# Side-chain changes in a minibinder against a Laribacter DUF306 protein

This site on a DUF306 domain-containing protein from Laribacter posed a problem of mixed chemistry. Methionine, leucine and tyrosine side chains lay among charged and polar groups on strands and loops, beside a largely nonpolar helix. A binder had to cover greasy surface without stranding charges away from water.

Target sequence: MFKLSSLMLAAATSLLVTACATPGGQVASPLPQGKWSGPDGLTLMILDGQLYATTPCVKFGGPVGMQDGRLVTGSLMRTELGCQTHEAAAENALVGFFESSPAILRSGQNAMTLSSGTASMSFTRAPM

Starting 64-residue helical binder: NDEEEFLRMWMELLALQYKKFEASGSDRDRRDFELQFKELLRFAASKGYSTSELERLFREFLKQ

This is the structural model for those sequences.
Amino acid sequence: MFKLSSLMLAAATSLLVTACATPGGQVASPLPQGKWSGPDGLTLMILDGQLYATTPCVKFGGPVGMQDGRLVTGSLMRTELGCQTHEAAAENALVGFFESSPAILRSGQNAMTLSSGTASMSFTRAPM
Amino acid sequence: NDEEEFLRMWMELLALQYKKFEASGSDRDRRDFELQFKELLRFAASKGYSTSELERLFREFLKQ
């Protein structure tokens, strides 16, 4: 055996990929980290590999990464804050847009557009 | 504050994921939940939150 004593495994294992980050600093994430304001009251938060979004009537989110310049999520979980029945199609379209792996088109530090090829949404960075 | 709001949203959505596992009983849903829960705890610890307190709060979310 072996001793754990030795190490505690040092949570080191939990940073198996992140420990590859260069000492040149924190991991420079290609994800657009931060809080973003979108259309129709949409607020998007991306932090530490997680995406969370809210509108006046729905919250949704889940893990997020980036591949080939696209925002990649798994299936997003959602909880409703009180969408009316007539809003359901818009809610589904919104969640489906993020699940479609939209391309990230940044414009400086404080603006970005997410584009699926058939739809796009523009965001500005919200104050913290 | 935004970080605390982020954690609450994460816990709320994770509780839905746990309930999905409870309903299905599948190993896939269990693994999905466990991975996300470990990521939540890792994130919270990296920000200085107490993980035992977070586990307690999560159990409260599950009762809703």

All structures and binding changes here were computed from modelled interfaces, and none was measured. Each candidate was compared with the baseline, the best design up to that point. The first baseline was the starting binder, which could not be placed reliably on the target.

## D32→F

With D32→F in helix 2, predicted binding was unchanged. An aromatic ring replaced a carboxylate, but the binder still had no dependable placement. The change was set aside.

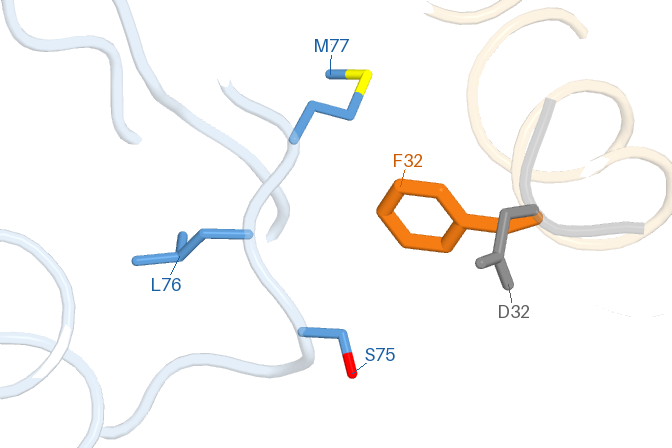
D32→F near target S75, L76 and M77, with the old side chain gray, the new one orange and target residues blue. Here and below, any dashes link polar atoms that lie close in one sampled model; some don't hold up in repeat predictions, and the text doesn't count them.

## E39→N

E39→N, also in helix 2, had a neutral predicted effect. The shorter, uncharged amide only grazed target P63, and the starting design remained the baseline.

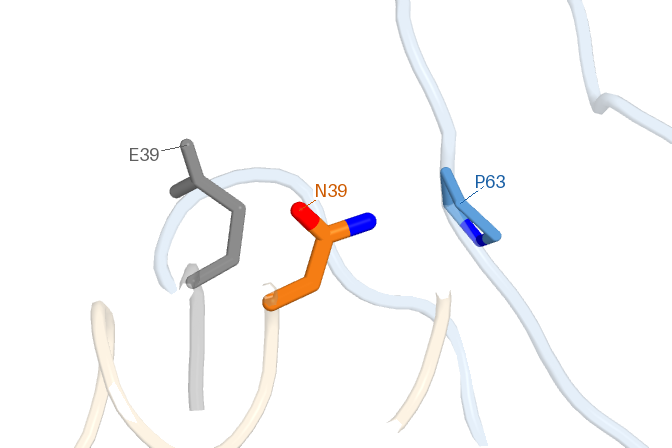
E39→N beside target P63.

## W10→A, D32→F and E39→N

Combining W10→A, D32→F and E39→N gave a better predicted binder, and all three were carried forward. A defined interface emerged: A10 in helix 1 sat against target Y52, F32 against target S75 and M77, and N39 against target P63.

Removing the bulky tryptophan may have let helix 1 approach the strands. However, W10→A was never tried alone, so it may have needed the other two changes.

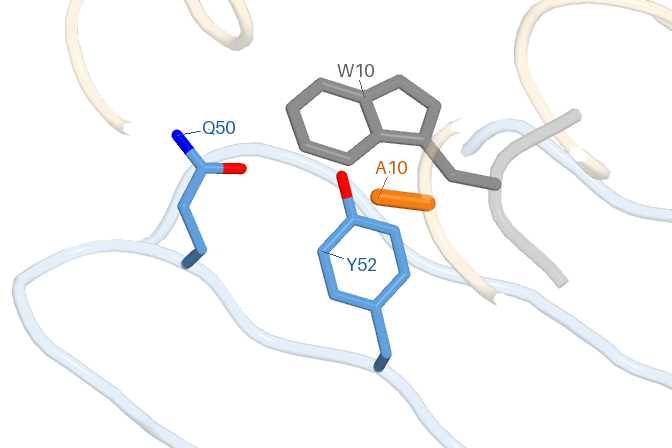
W10→A with target Q50 and Y52.

## E3→I, R42→G and E55→H

Predicted binding held level after E3→I, R42→G and E55→H. Binder position 3 still only skimmed target L47. G42 lost the arginine's faint contact with target L15 and T18, and H55 in helix 3 lost the glutamate's contact with target M8.

The binder also shifted, gaining a salt bridge from its D2 to target K35 while its F33 and E34 left target L7. Gains and losses may have cancelled, and the baseline stayed.

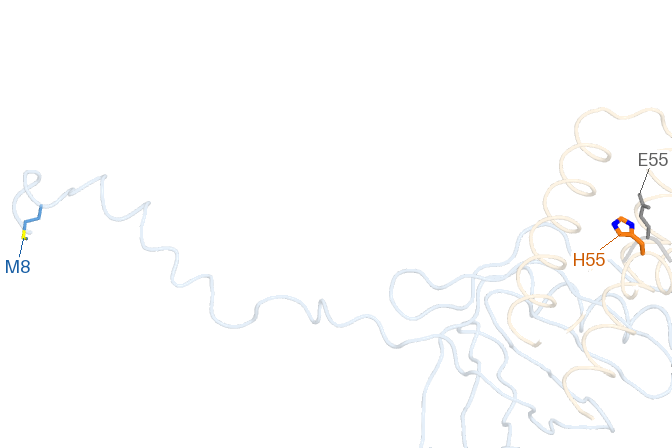
E55→H with target M8.

## F32→V, F43→Q and E55→L

The candidate carrying F32→V, F43→Q and E55→L was expected to be a weaker binder and was dropped. In the baseline, F32 had met target S75 and M77, F43 had covered target L47, D48 and Q50, and E55 had touched target M8. Afterwards the placement was uncertain. Losing two aromatic faces was a plausible cause, though no single change could be blamed.

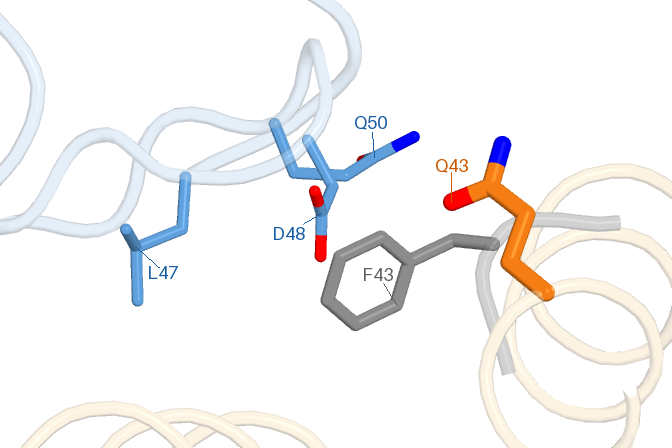
F43→Q with target L47, D48 and Q50.

## L13→A

L13→A in helix 1 was expected to reduce affinity. The leucine had nestled among target Y52, K59, F60, M77 and R78, where strands meet a loop. Alanine's methyl group probably left that space unfilled, and the binder lost its defined position. Leucine stayed.

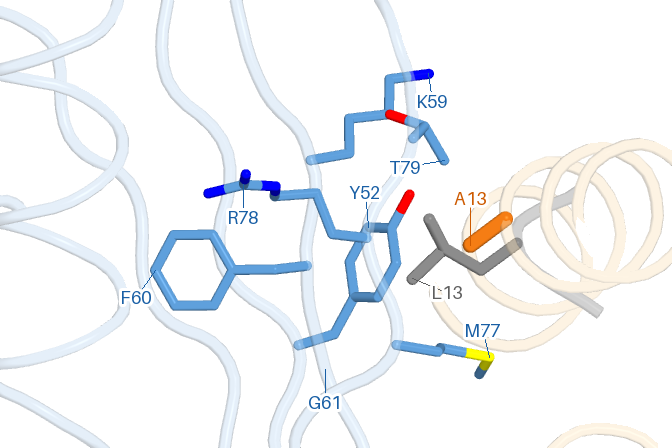
L13→A among target Y52, K59, F60, M77 and R78.

## F6→I

Predicted binding was greatly improved by F6→I in helix 1, which entered the baseline. Isoleucine kept the phenylalanine's contacts with target M45, L47 and Y52 but no longer reached target Q50.

Binder E5 and M9 now met target M45, and binder L14 met target M77, although a few contacts elsewhere, including binder F43 with target L47, disappeared. The more compact side chain may have let the whole helix seat better.

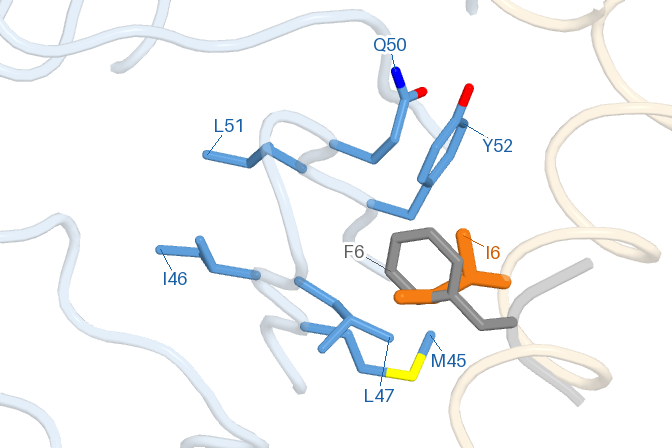
F6→I with target M45, L47, Q50 and Y52.

## Q36→N

Q36→N in helix 2 left predicted binding about the same and was not kept. The shorter amide still reached target M77, and binder F43 picked up target D48. Either amide length seemed acceptable.

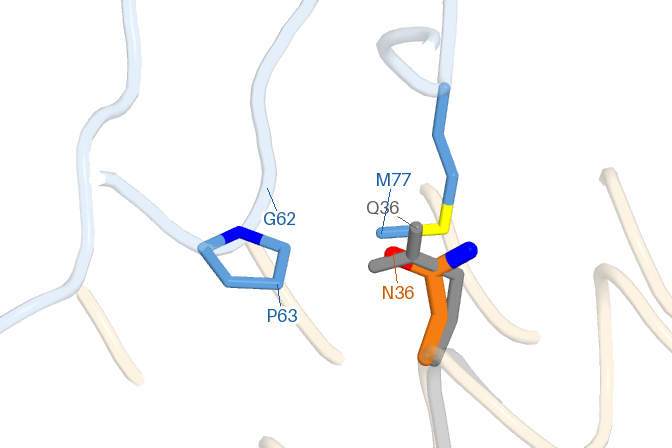
Q36→N near target P63 and M77.

## L14→M, Q36→L and F43→Y

Together, L14→M, Q36→L and F43→Y made a much poorer predicted binder. Binder L14 and Q36 had both touched target M77, and F43 had rested on target Q50. The candidate had no reliable placement and was discarded. Reshaping two neighbors of that methionine may have spoiled the fit, but the tyrosine's added hydroxyl could also have contributed.

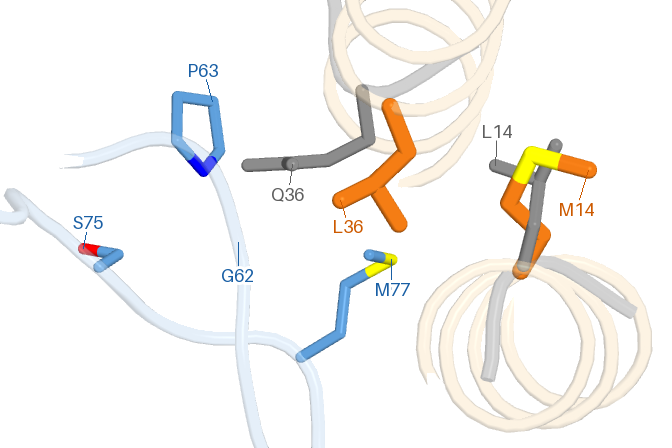
Q36→L and L14→M around target P63, S75 and M77.

## I6→L, Q17→N and F43→V

The predicted effect of I6→L, Q17→N and F43→V was strongly negative, so the baseline stood. Locally, little looked amiss: L6 kept target M45, L47 and Y52 and added Q50, N17 met target M77 more fully than glutamine had, and V43 retained target Q50.

Elsewhere, binder M9 lost target M45 and T54, and binder E3 came close to the like-charged target D48. Poorer seating and repulsion may have outweighed new contacts with the target helix.

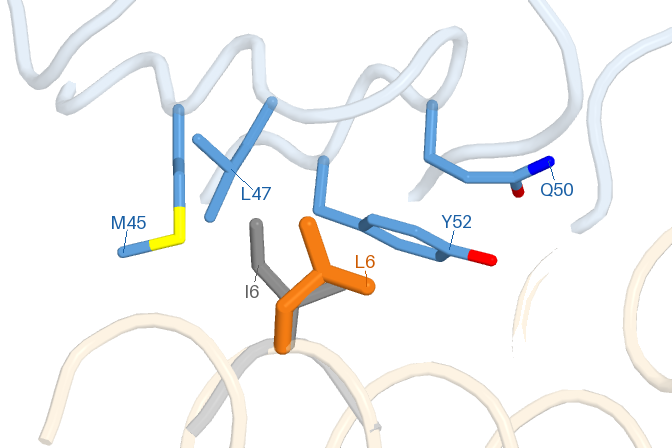
I6→L with target M45, L47, Q50 and Y52.

## M9→V

M9→V in helix 1 made no real difference to predicted binding. Valine held on to target Y52 and T54 and traded target M45 for K59, suggesting some tolerance for nonpolar side chains of different lengths. Methionine was retained.

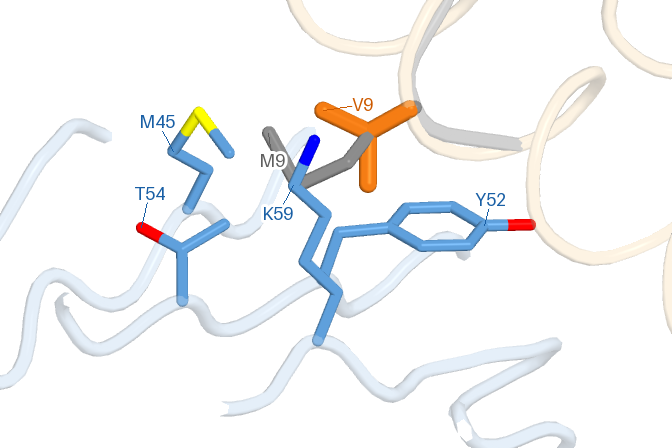
M9→V with target M45, Y52, T54 and K59.

## N1→S, Q17→L and Q36→N

With N1→S, Q17→L and Q36→N, expected affinity hardly moved, and none was adopted. The binder's first residue had no lasting target contact in either form. L17 leaned on target M77, which glutamine had only brushed, and N36 preserved its own contact there. Extra coverage of this methionine brought no evident benefit.

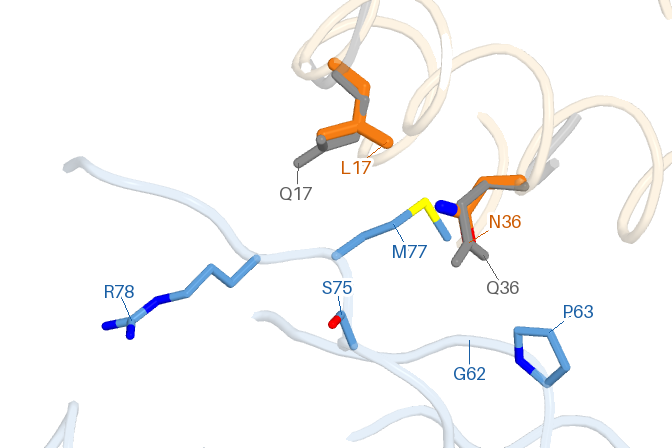
Q36→N and Q17→L near target P63, M77 and R78.

## E12→G, L13→F and F32→E

E12→G, L13→F and F32→E were expected to reduce affinity sharply and were rejected. No trustworthy interface remained, and each change offered a possible reason. Glycine removed the salt bridge from binder E12 to target K59 and tends to destabilize helices. Phenylalanine may have crowded the space between target Y52 and M77, while glutamate put a charge where F32 had covered target S75 and M77.

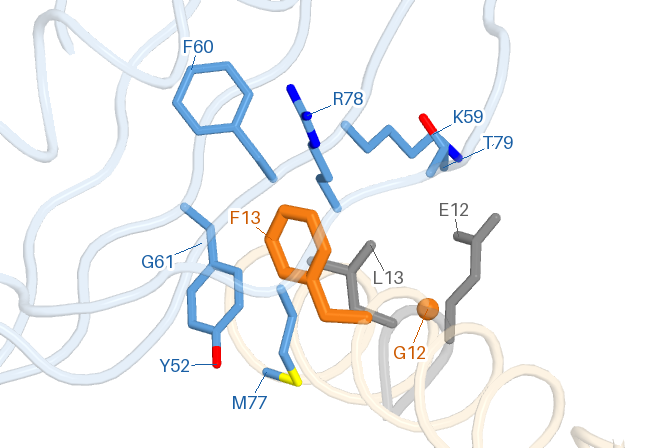
L13→F and E12→G with target Y52, K59, F60 and M77.

## L13→K

L13→K alone produced a far poorer predicted binder. The contacts leucine had made gave way to an unresolved placement. Lysine would have brought a positive charge into a partly nonpolar hollow bordered by target K59 and R78, probably costing both hydration and repulsion. Leucine again stayed.

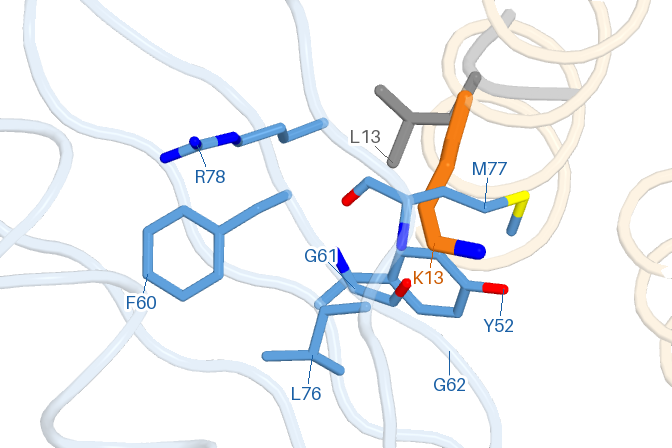
L13→K with target Y52, F60, M77 and R78.

## D2→L

D2→L, at the start of helix 1, was expected to enhance affinity and joined the baseline. Aspartate had made only glancing contact with target L47, whereas leucine lay against target G34, M45, L47 and M128. It likely extended the nonpolar patch already covered by binder I6, one helical turn away.

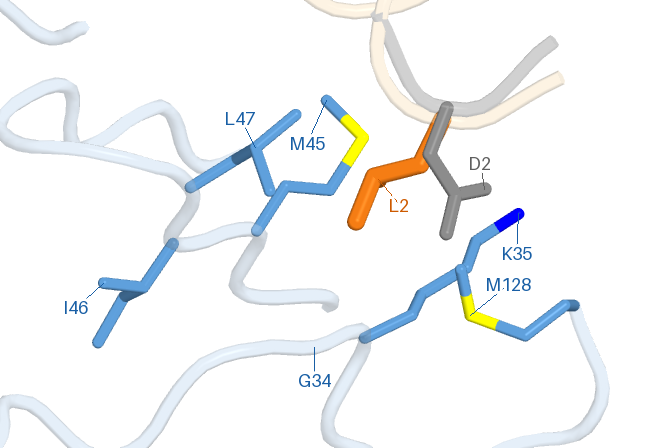
D2→L with target G34, M45, L47 and M128.

## E3→L, L13→M and F21→E

Predicted binding was reduced by E3→L, L13→M and F21→E, and they were not kept. L3 made fuller contact with target L47, and E21 formed a salt bridge with target K3 where phenylalanine had lacked a steady partner. M13 kept most of leucine's neighbors but exchanged target R78 for T79.

Meanwhile, binder M9 lost target T54 and binder E12 lost its close packing with target K59. Helix 1 may have sat less snugly, though the responsible change was not isolated.

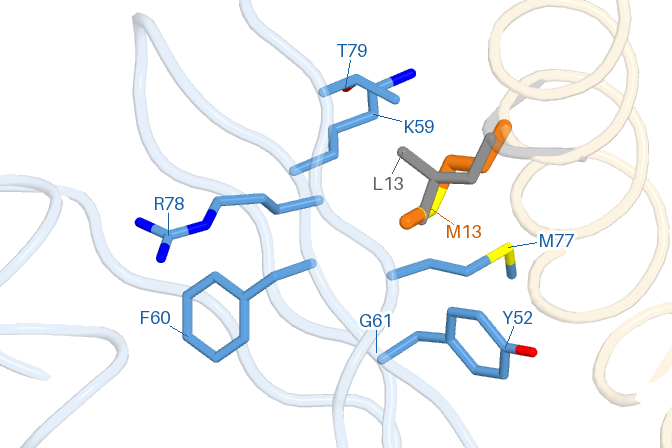
L13→M with target Y52, K59, F60, M77, R78 and T79.

## A10→P

A10→P had a strongly negative predicted effect, so alanine stayed. Alanine had rested against target Y52, but with proline the binder could not be positioned with confidence. Proline lacks the backbone hydrogen a helix needs, and probably distorted helix 1 in the middle of its binding face.

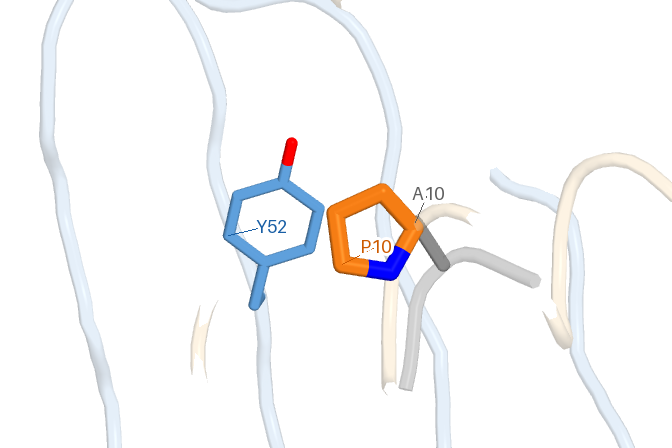
A10→P beside target Y52.

## The overall best design

The best design carried D2→L, F6→I, W10→A, D32→F and E39→N. It was a far better predicted binder than the start, with a confidently modelled interface.

Final sequence: NLEEEILRMAMELLALQYKKFEASGSDRDRRFFELQFKNLLRFAASKGYSTSELERLFREFLKQ

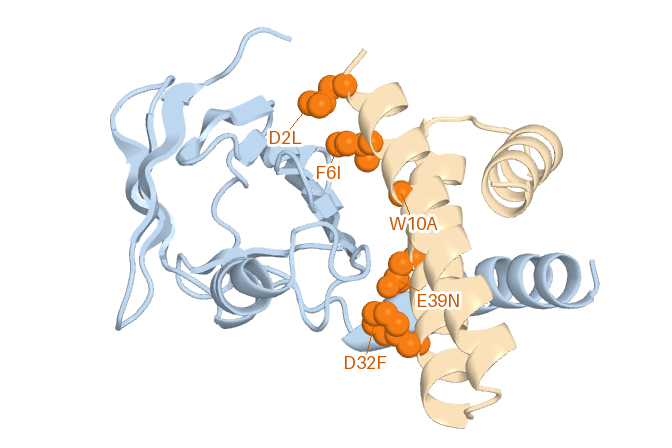
The final complex, with the target pale blue, the binder pale orange and side chains that differ from the start as orange spheres.

## What this target wants from a binder

The predictions favored a well-fitted nonpolar stripe along binder helix 1: leucine at 2 and isoleucine at 6 over target M45 and L47, small helix-friendly alanine at 10 against target Y52, and leucine at 13 between target Y52 and M77. Position 9 accepted methionine or valine. At the edges, binder E5, E12 and K47 formed modelled salt bridges with target K35, K59 and D48, respectively.

Helix 2 placed F32 and an amide at 36 against target M77, N39 against target P63, and F43 against target Q50. Binder F37, L41, E55 and F58 lay along the target helix, although their individual contributions were not established.

The predictions argued against proline at 10, alanine or lysine at 13, and the bulkier phenylalanine at 6. Every candidate that replaced L13 or F43, or removed F32, also fared worse, though mostly with other changes present. Overall, they favored side chains sized to their space, since added contacts alone often brought no gain.